The target is an acyl carrier protein from Methylococcaceae: MDKNTVIAQLAAHLQHSAPEQTGELTPDTPLLDDWFAHSMEVIQMVLFLEQRFGIKLGDADISADNFETLDALSDFVLAKLAG

The starting binder is a nanobody, numbered sequentially along its chain: QVQLQESGGGLVQAGGSLRLSCAASGGTSGIAVMGWFRQAPGKEREFVAASSVRDDNTYYADSVRGRFTISRDNAKNTVYLEMNSLKPEDTAVYYCAALRMWRSPSGRKEISLFWGQGTQVTVSS

Backbone model:
């Protein structure tokens, strides 16, 4: 699965789970203050990642570094799939 | 690091009730949500219920709404799941989770999610 496909799936999920967000969503858009403003949005993304990609997220995997942008989050997903 | 200890699982007949507990210890400042997930054999982990520590909001998966009640004791950093009207479909390992969200001194928003080891709930028909 290539990075652009992962980014597209993550973006579609965020637009569905946080429909009140109206800003542009690009690979570099900061997510933590707006798209992940509420703690449940983080939890919904964790569930989406595990269900969509068949990966397991451990304690260290959920971090600001991994969740700050679609670019970072997609790199994390690809690393888990390769692992 | 936050440590989560689940208890209260077991075997119960359909229609019965159980109460799960999850106590958080170590590094608990900044916990924003505590909640429950479950995983049945051969299935993906799914959300069950969550309680916001910082307000009165509670959240439930549709499959458990009206049957399960989440509550918490902030003084003990403990969350509870009261499960009523249990069905065989509720059979799973139930995992406690805690999400920490805070701002570092530099102003950067930080997040961490911690999982418990799980407690087995089995509902016989």

The structures and outcomes that follow are computed with a structural model, so they are plausible predictions that no measurement has confirmed.

What does K109F do in the binder's CDR3 loop? Predicted binding is weaker than for the starting design, our first reference. Lys109 hydrogen-bonds to the target's backbone at Leu32, Phe36 and Ala37 and rests against Leu32. Phenylalanine keeps the packing, but its ring has no donor for backbone oxygens, which probably explains the decline. The binder's Trp115 also loses its hydrogen bonds to the target. The reference stays.

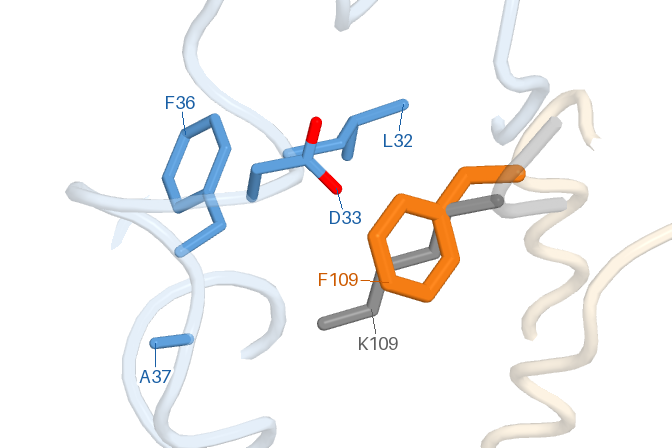
K109F is shown with the old side chain in gray, the new one in orange, and target residues Leu32, Asp33, Phe36 and Ala37 in blue. These views use one predicted model apiece and draw its polar contacts as dashes; a bond that most other predictions lack is treated as absent in the text.

How does R100L/L113M, also in CDR3, fare? The modelled interaction gets stronger, and this design becomes the reference. Position 100 has no steady contact with the target as either arginine or leucine. Leu113 lies against the target's Val46 and Ile62, whereas Met113 meets Ile43 and Ile62. Flexible methionine may fit this hydrophobic surface more easily, but the replacements arrive together, so neither can claim the gain.

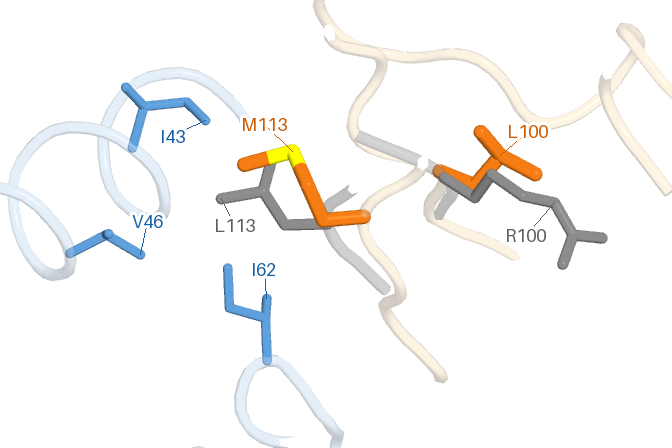
R100L/L113M is shown with target residues Ile43, Val46 and Ile62.

What comes of S52K in CDR2? Predicted binding is stronger, so Lys52 is carried forward. Both serine and lysine only graze the target's Ser39 and Met40, so the local contacts do not explain the result. Small shifts elsewhere may contribute: the binder's Arg45 now leans on the target's Lys56, Met101 reaches the target's His38, and Lys109 bonds to the backbone of target Phe36, although some other packing is lost.

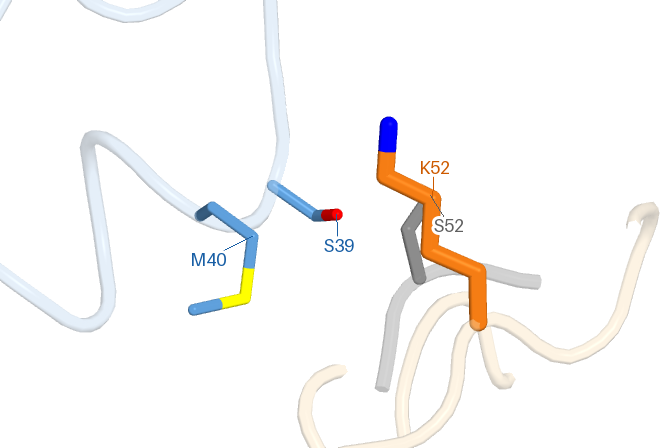
S52K is shown with target residues Ser39 and Met40.

What happens with K109G/I111V in CDR3? The modelled interaction gets much weaker, and the reference stands. Glycine gives up the lysine's hydrogen bonds to the target backbone and only brushes the target's Leu32 and Ala64. Ile111 nestles against the target's Ile62, Ser63 and Phe67, while the shorter valine keeps Ser63 and picks up Val42 in place of the others. Either loss could be costly, and this design cannot separate them.

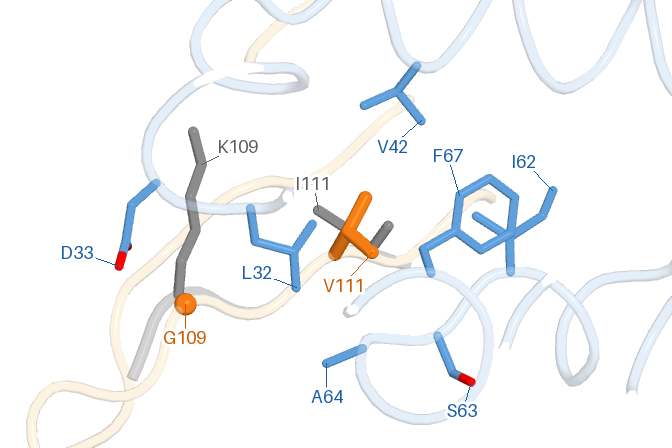
K109G/I111V is shown with target residues Leu32, Asp33, Val42, Ile62, Ser63, Ala64 and Phe67.

And what of Y59L in CDR2? Predicted binding is weaker, and the replacement is dropped. The binder's Tyr59 lies against the target's Met40, and leucine does too. What may differ is the quality of that contact, since a flat aromatic ring gives methionine's sulfur a broad, polarizable face that a branched aliphatic chain lacks.

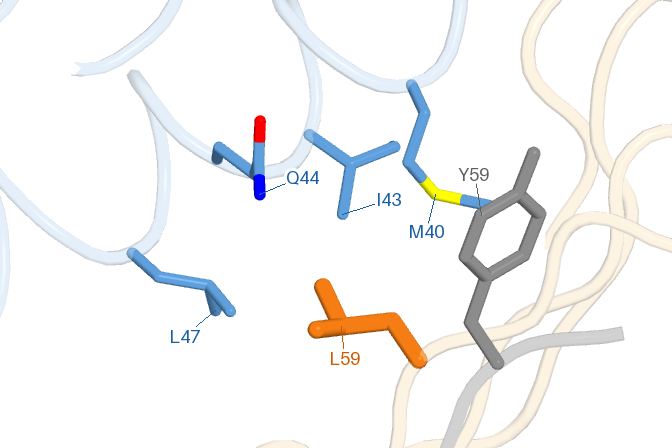
Y59L is shown with target residues Met40, Ile43, Gln44 and Leu47.

What does V33I do in CDR1? Predicted binding is about the same, so the reference keeps its valine. The binder's Val33 touches the target's Ile43, and isoleucine touches the target's Ser39 instead. The extra carbon seems to trade one contact for another with no net benefit.

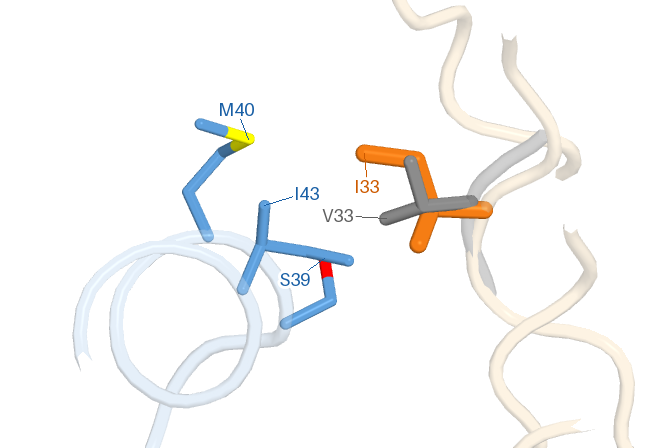
V33I is shown with target residues Ser39, Met40 and Ile43.

How does the target respond to Y59I/F114L, spanning CDR2 and CDR3? The modelled interaction gets weaker, and neither replacement is kept. Isoleucine still meets the target's Met40, though without a ring. The binder's Phe114 rests on the target's Asp59, whereas Leu114 finds no lasting partner, and the neighbouring Trp115 loses its hydrogen bond to the backbone of target Leu57. Losing either aromatic surface could be responsible.

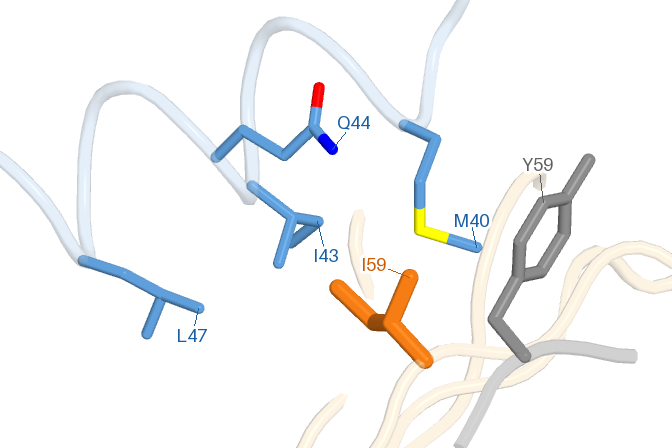
Y59I, from the Y59I/F114L design, is shown with target residues Met40, Ile43, Gln44 and Leu47.

What about E110V/I111M in CDR3? Predicted binding is far weaker, and the reference is unchanged. Beforehand, Glu110 just skims the target's Ala64, and Ile111 sits against the target's Ile62, Ser63 and Phe67. Afterwards, the model cannot place the binder reliably, so there are no new contacts to read. A poorer fit at 111 or a change in loop shape from valine at 110 are both possible, but neither is established.

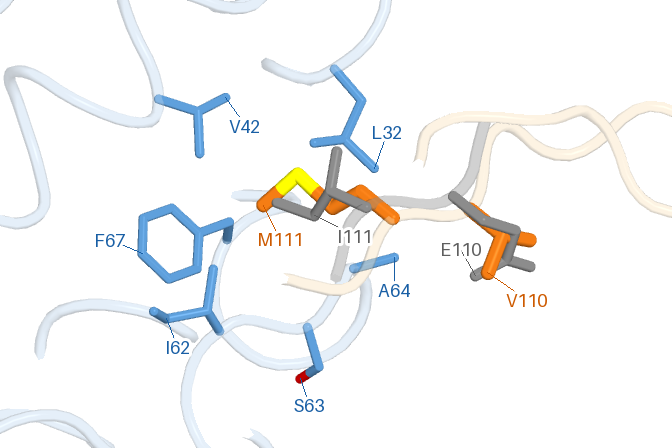
E110V/I111M is shown with target residues Leu32, Val42, Ile62, Ser63, Ala64 and Phe67.

Where does R108M, in the same loop, lead? The modelled interaction gets much weaker, so the arginine stays. Arg108 forms salt bridges with the target's Asp65 and Glu68. Methionine is long too, but it is uncharged and makes no steady contact. Because this replacement comes alone, it is good evidence that this acidic patch favors a positive partner.

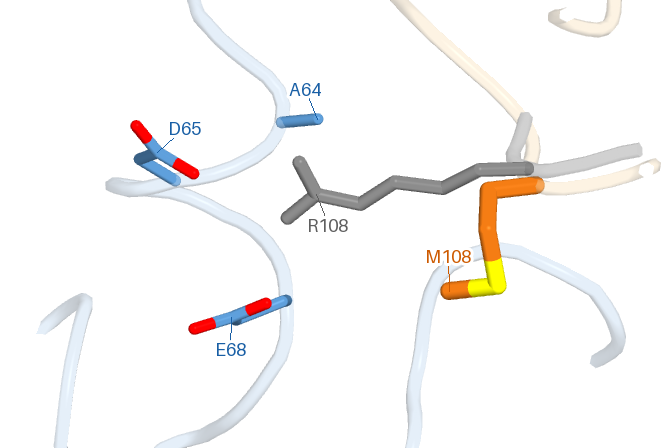
R108M is shown with target residues Ala64, Asp65 and Glu68.

What follows from Y59M in CDR2? Predicted binding is weaker, and the reference holds. Methionine keeps the tyrosine's contact with the target's Met40 and extends to the target's Ile43 and Gln44, while the binder's Val33 loses touch with Ile43. Reaching more residues is no guarantee of a better fit, and a flexible chain may be a poor substitute for a rigid ring here.

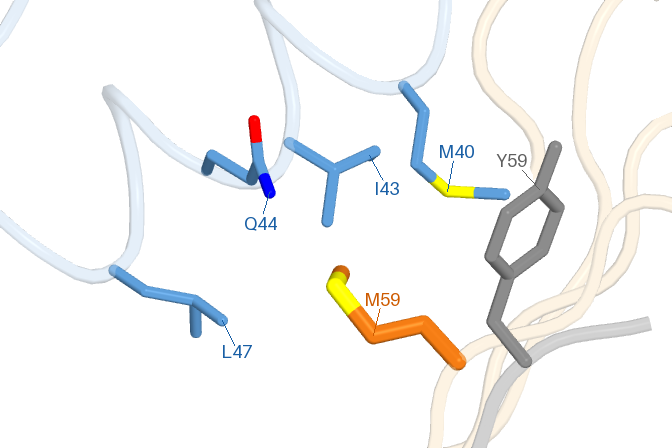
Y59M is shown with target residues Met40, Ile43, Gln44 and Leu47.

And Y59F, at the same position? The modelled interaction is essentially unchanged, and the reference retains tyrosine. Phenylalanine rests on the target's Met40 just as tyrosine does. The two differ only by a hydroxyl, so set beside leucine and methionine, this design suggests that the ring is the useful part.

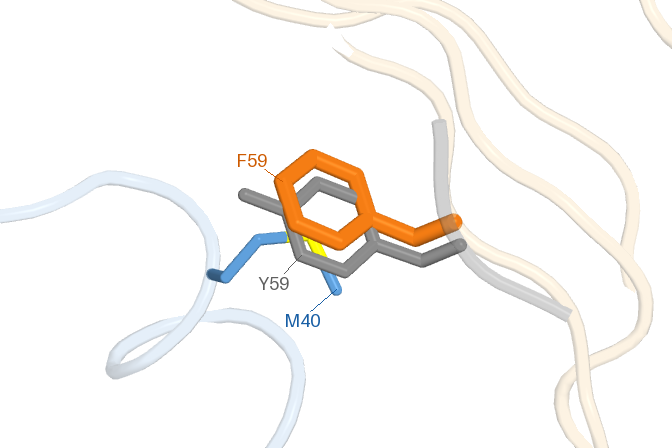
Y59F is shown with target residue Met40.

What does Y59I do by itself? Predicted binding is far weaker, and the design is set aside. Isoleucine still contacts the target's Met40, but the binder's Met101 leaves target His38, Phe114 leaves target Asp59, and Trp115 loses its bond to the backbone of target Leu57. The result again fits a preference for an aromatic residue at 59. The contacts do not explain why the drop is larger than with Y59I/F114L.

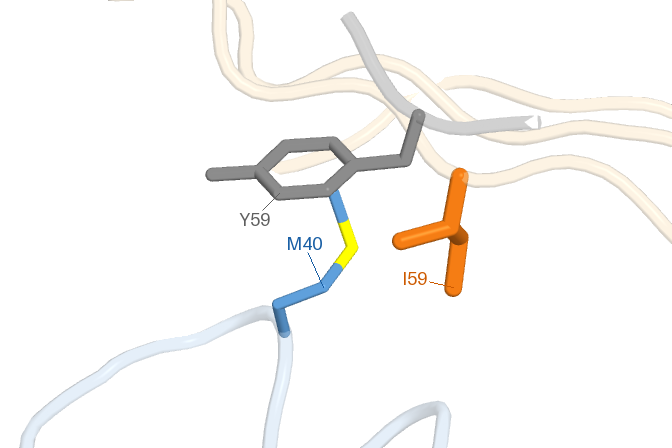
Y59I is shown with target residue Met40.

How does K109N/E110I play out in CDR3? The modelled interaction gets much weaker, leaving the reference in place. Lys109 had bonded to the target backbone at Leu32, Phe36 and Ala37, with Glu110 at the fringe near the target's Ala64. The new design yields no trustworthy arrangement of the complex. Asparagine can donate hydrogen bonds but is shorter and uncharged, so it may fail to stand in for lysine, although isoleucine at 110 could share the blame.

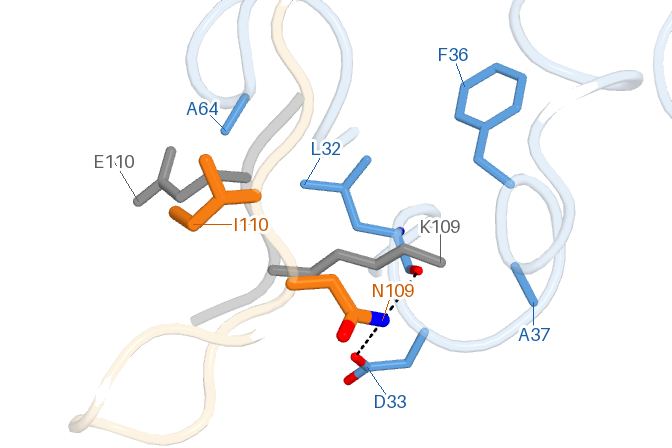
K109N/E110I is shown with target residues Leu32, Asp33, Phe36, Ala37 and Ala64.

What is the effect of V33I/S112A, in CDR1 and CDR3? Predicted binding is stronger, and both replacements enter the reference. Where the binder's Val33 met only the target's Ile43, Ile33 now spans Ser39 and Ile43. Position 112 hardly meets the target's Ile62 as either serine or alanine. Since V33I alone made no appreciable difference, the gain seems to need Ala112, perhaps through a subtle adjustment of the loop. S112A is not tested alone, so we cannot say whether it would suffice.

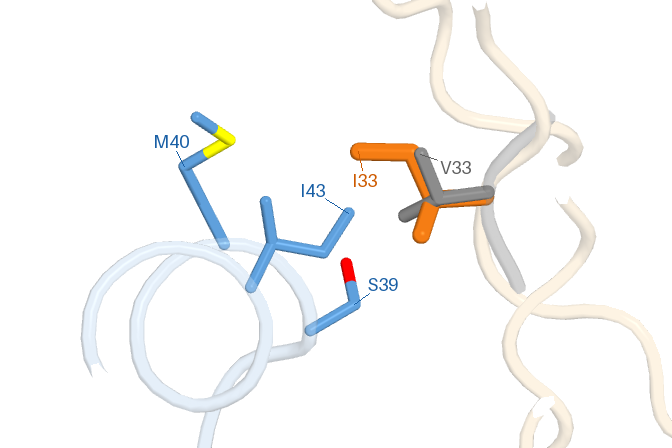
V33I, from the V33I/S112A design, is shown with target residues Ser39, Met40 and Ile43.

What does I33Q bring to CDR1? The modelled interaction gets weaker, so isoleucine remains. Glutamine stays against the target's Ser39 and adds a hydrogen bond to it, but loses the contact with the target's Ile43. A polar group must shed water to make such a bond, and here the return apparently falls short of the hydrophobic packing it displaces.

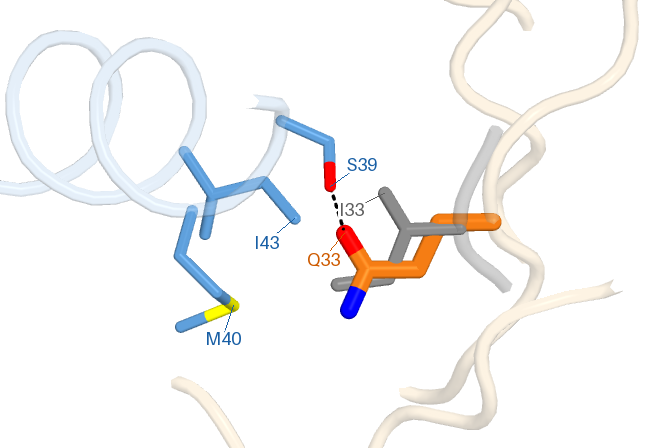
I33Q is shown with target residues Ser39, Met40 and Ile43.

What about E110Q in CDR3? Predicted binding holds roughly level, and the reference keeps glutamate. Either side chain only grazes the target's Ala64, so the negative charge seems to matter little. Glutamine closely preserves glutamate's shape, however, so this does not clear the branched valine and isoleucine tried at 110 in earlier pairs.

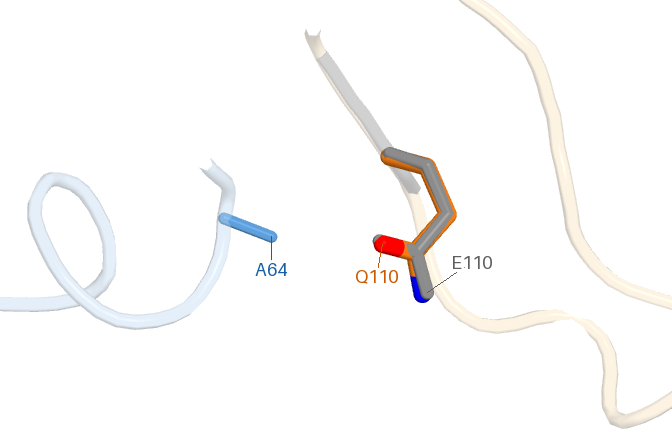
E110Q is shown with target residue Ala64.

How does I111V/F114L, both in CDR3, turn out? Predicted binding is far weaker, and neither replacement is adopted. Val111 again touches the target's Val42 and Ser63 while letting go of Ile62 and Phe67. Leu114 only brushes the target's Asp59, on which phenylalanine had rested, and the binder's framework residues Gln39 and Arg45 lose contact with the target's Lys56. Both smaller side chains probably leave surface uncovered, though their separate costs are unknown.

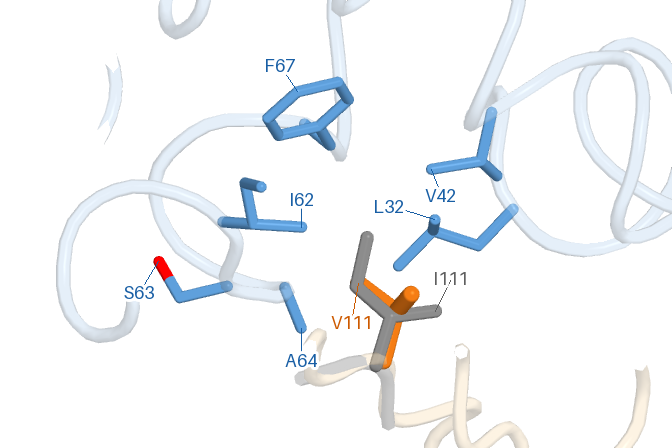
I111V, from the I111V/F114L design, is shown with target residues Leu32, Val42, Ile62, Ser63, Ala64 and Phe67.

The best design overall carries V33I/S52K/R100L/S112A/L113M. Its modelled interaction is far stronger than that of the starting nanobody, and its interface is predicted with confidence.

Its sequence is: QVQLQESGGGLVQAGGSLRLSCAASGGTSGIAIMGWFRQAPGKEREFVAASKVRDDNTYYADSVRGRFTISRDNAKNTVYLEMNSLKPEDTAVYYCAALLMWRSPSGRKEIAMFWGQGTQVTVSS

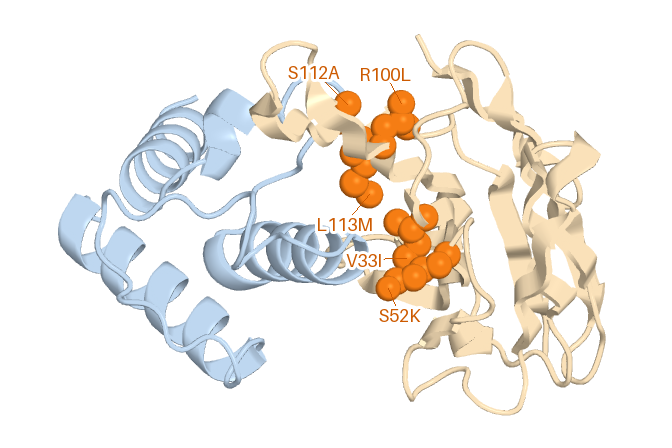
The whole final complex is shown with the target in pale blue, the binder in pale orange, and the side chains that differ from the start as orange spheres.

So what does this target want from a binder? The predictions favor long, positively charged side chains in CDR3: Arg108 for the target's Asp65 and Glu68, and Lys109 for the target backbone around Leu32 and Phe36. Along the target helix bearing Ser39, Met40 and Ile43, they favor an aromatic ring, tyrosine or phenylalanine, at binder position 59 and a hydrophobic residue such as isoleucine at binder position 33. They also support keeping Ile111 against the target's Ile62, Ser63 and Phe67, and Phe114 on the target's Asp59, though those positions were only changed in pairs.

The binder's Phe37, Phe47, Leu99, Met101 and Trp115 add packing, while Arg45 and Arg103 pair with the target's Glu50 and Asp33 respectively, but none of these was varied. Lys52, Leu100 and Ala112 accompany predicted gains despite little direct contact, and Met113, against the target's Ile62, shares its gain with Leu100. The predictions argue against removing the charge at binder positions 108 or 109, putting a non-aromatic chain at 59, trading hydrophobic packing for a hydrogen bond at 33, or shrinking 111 and 114 together.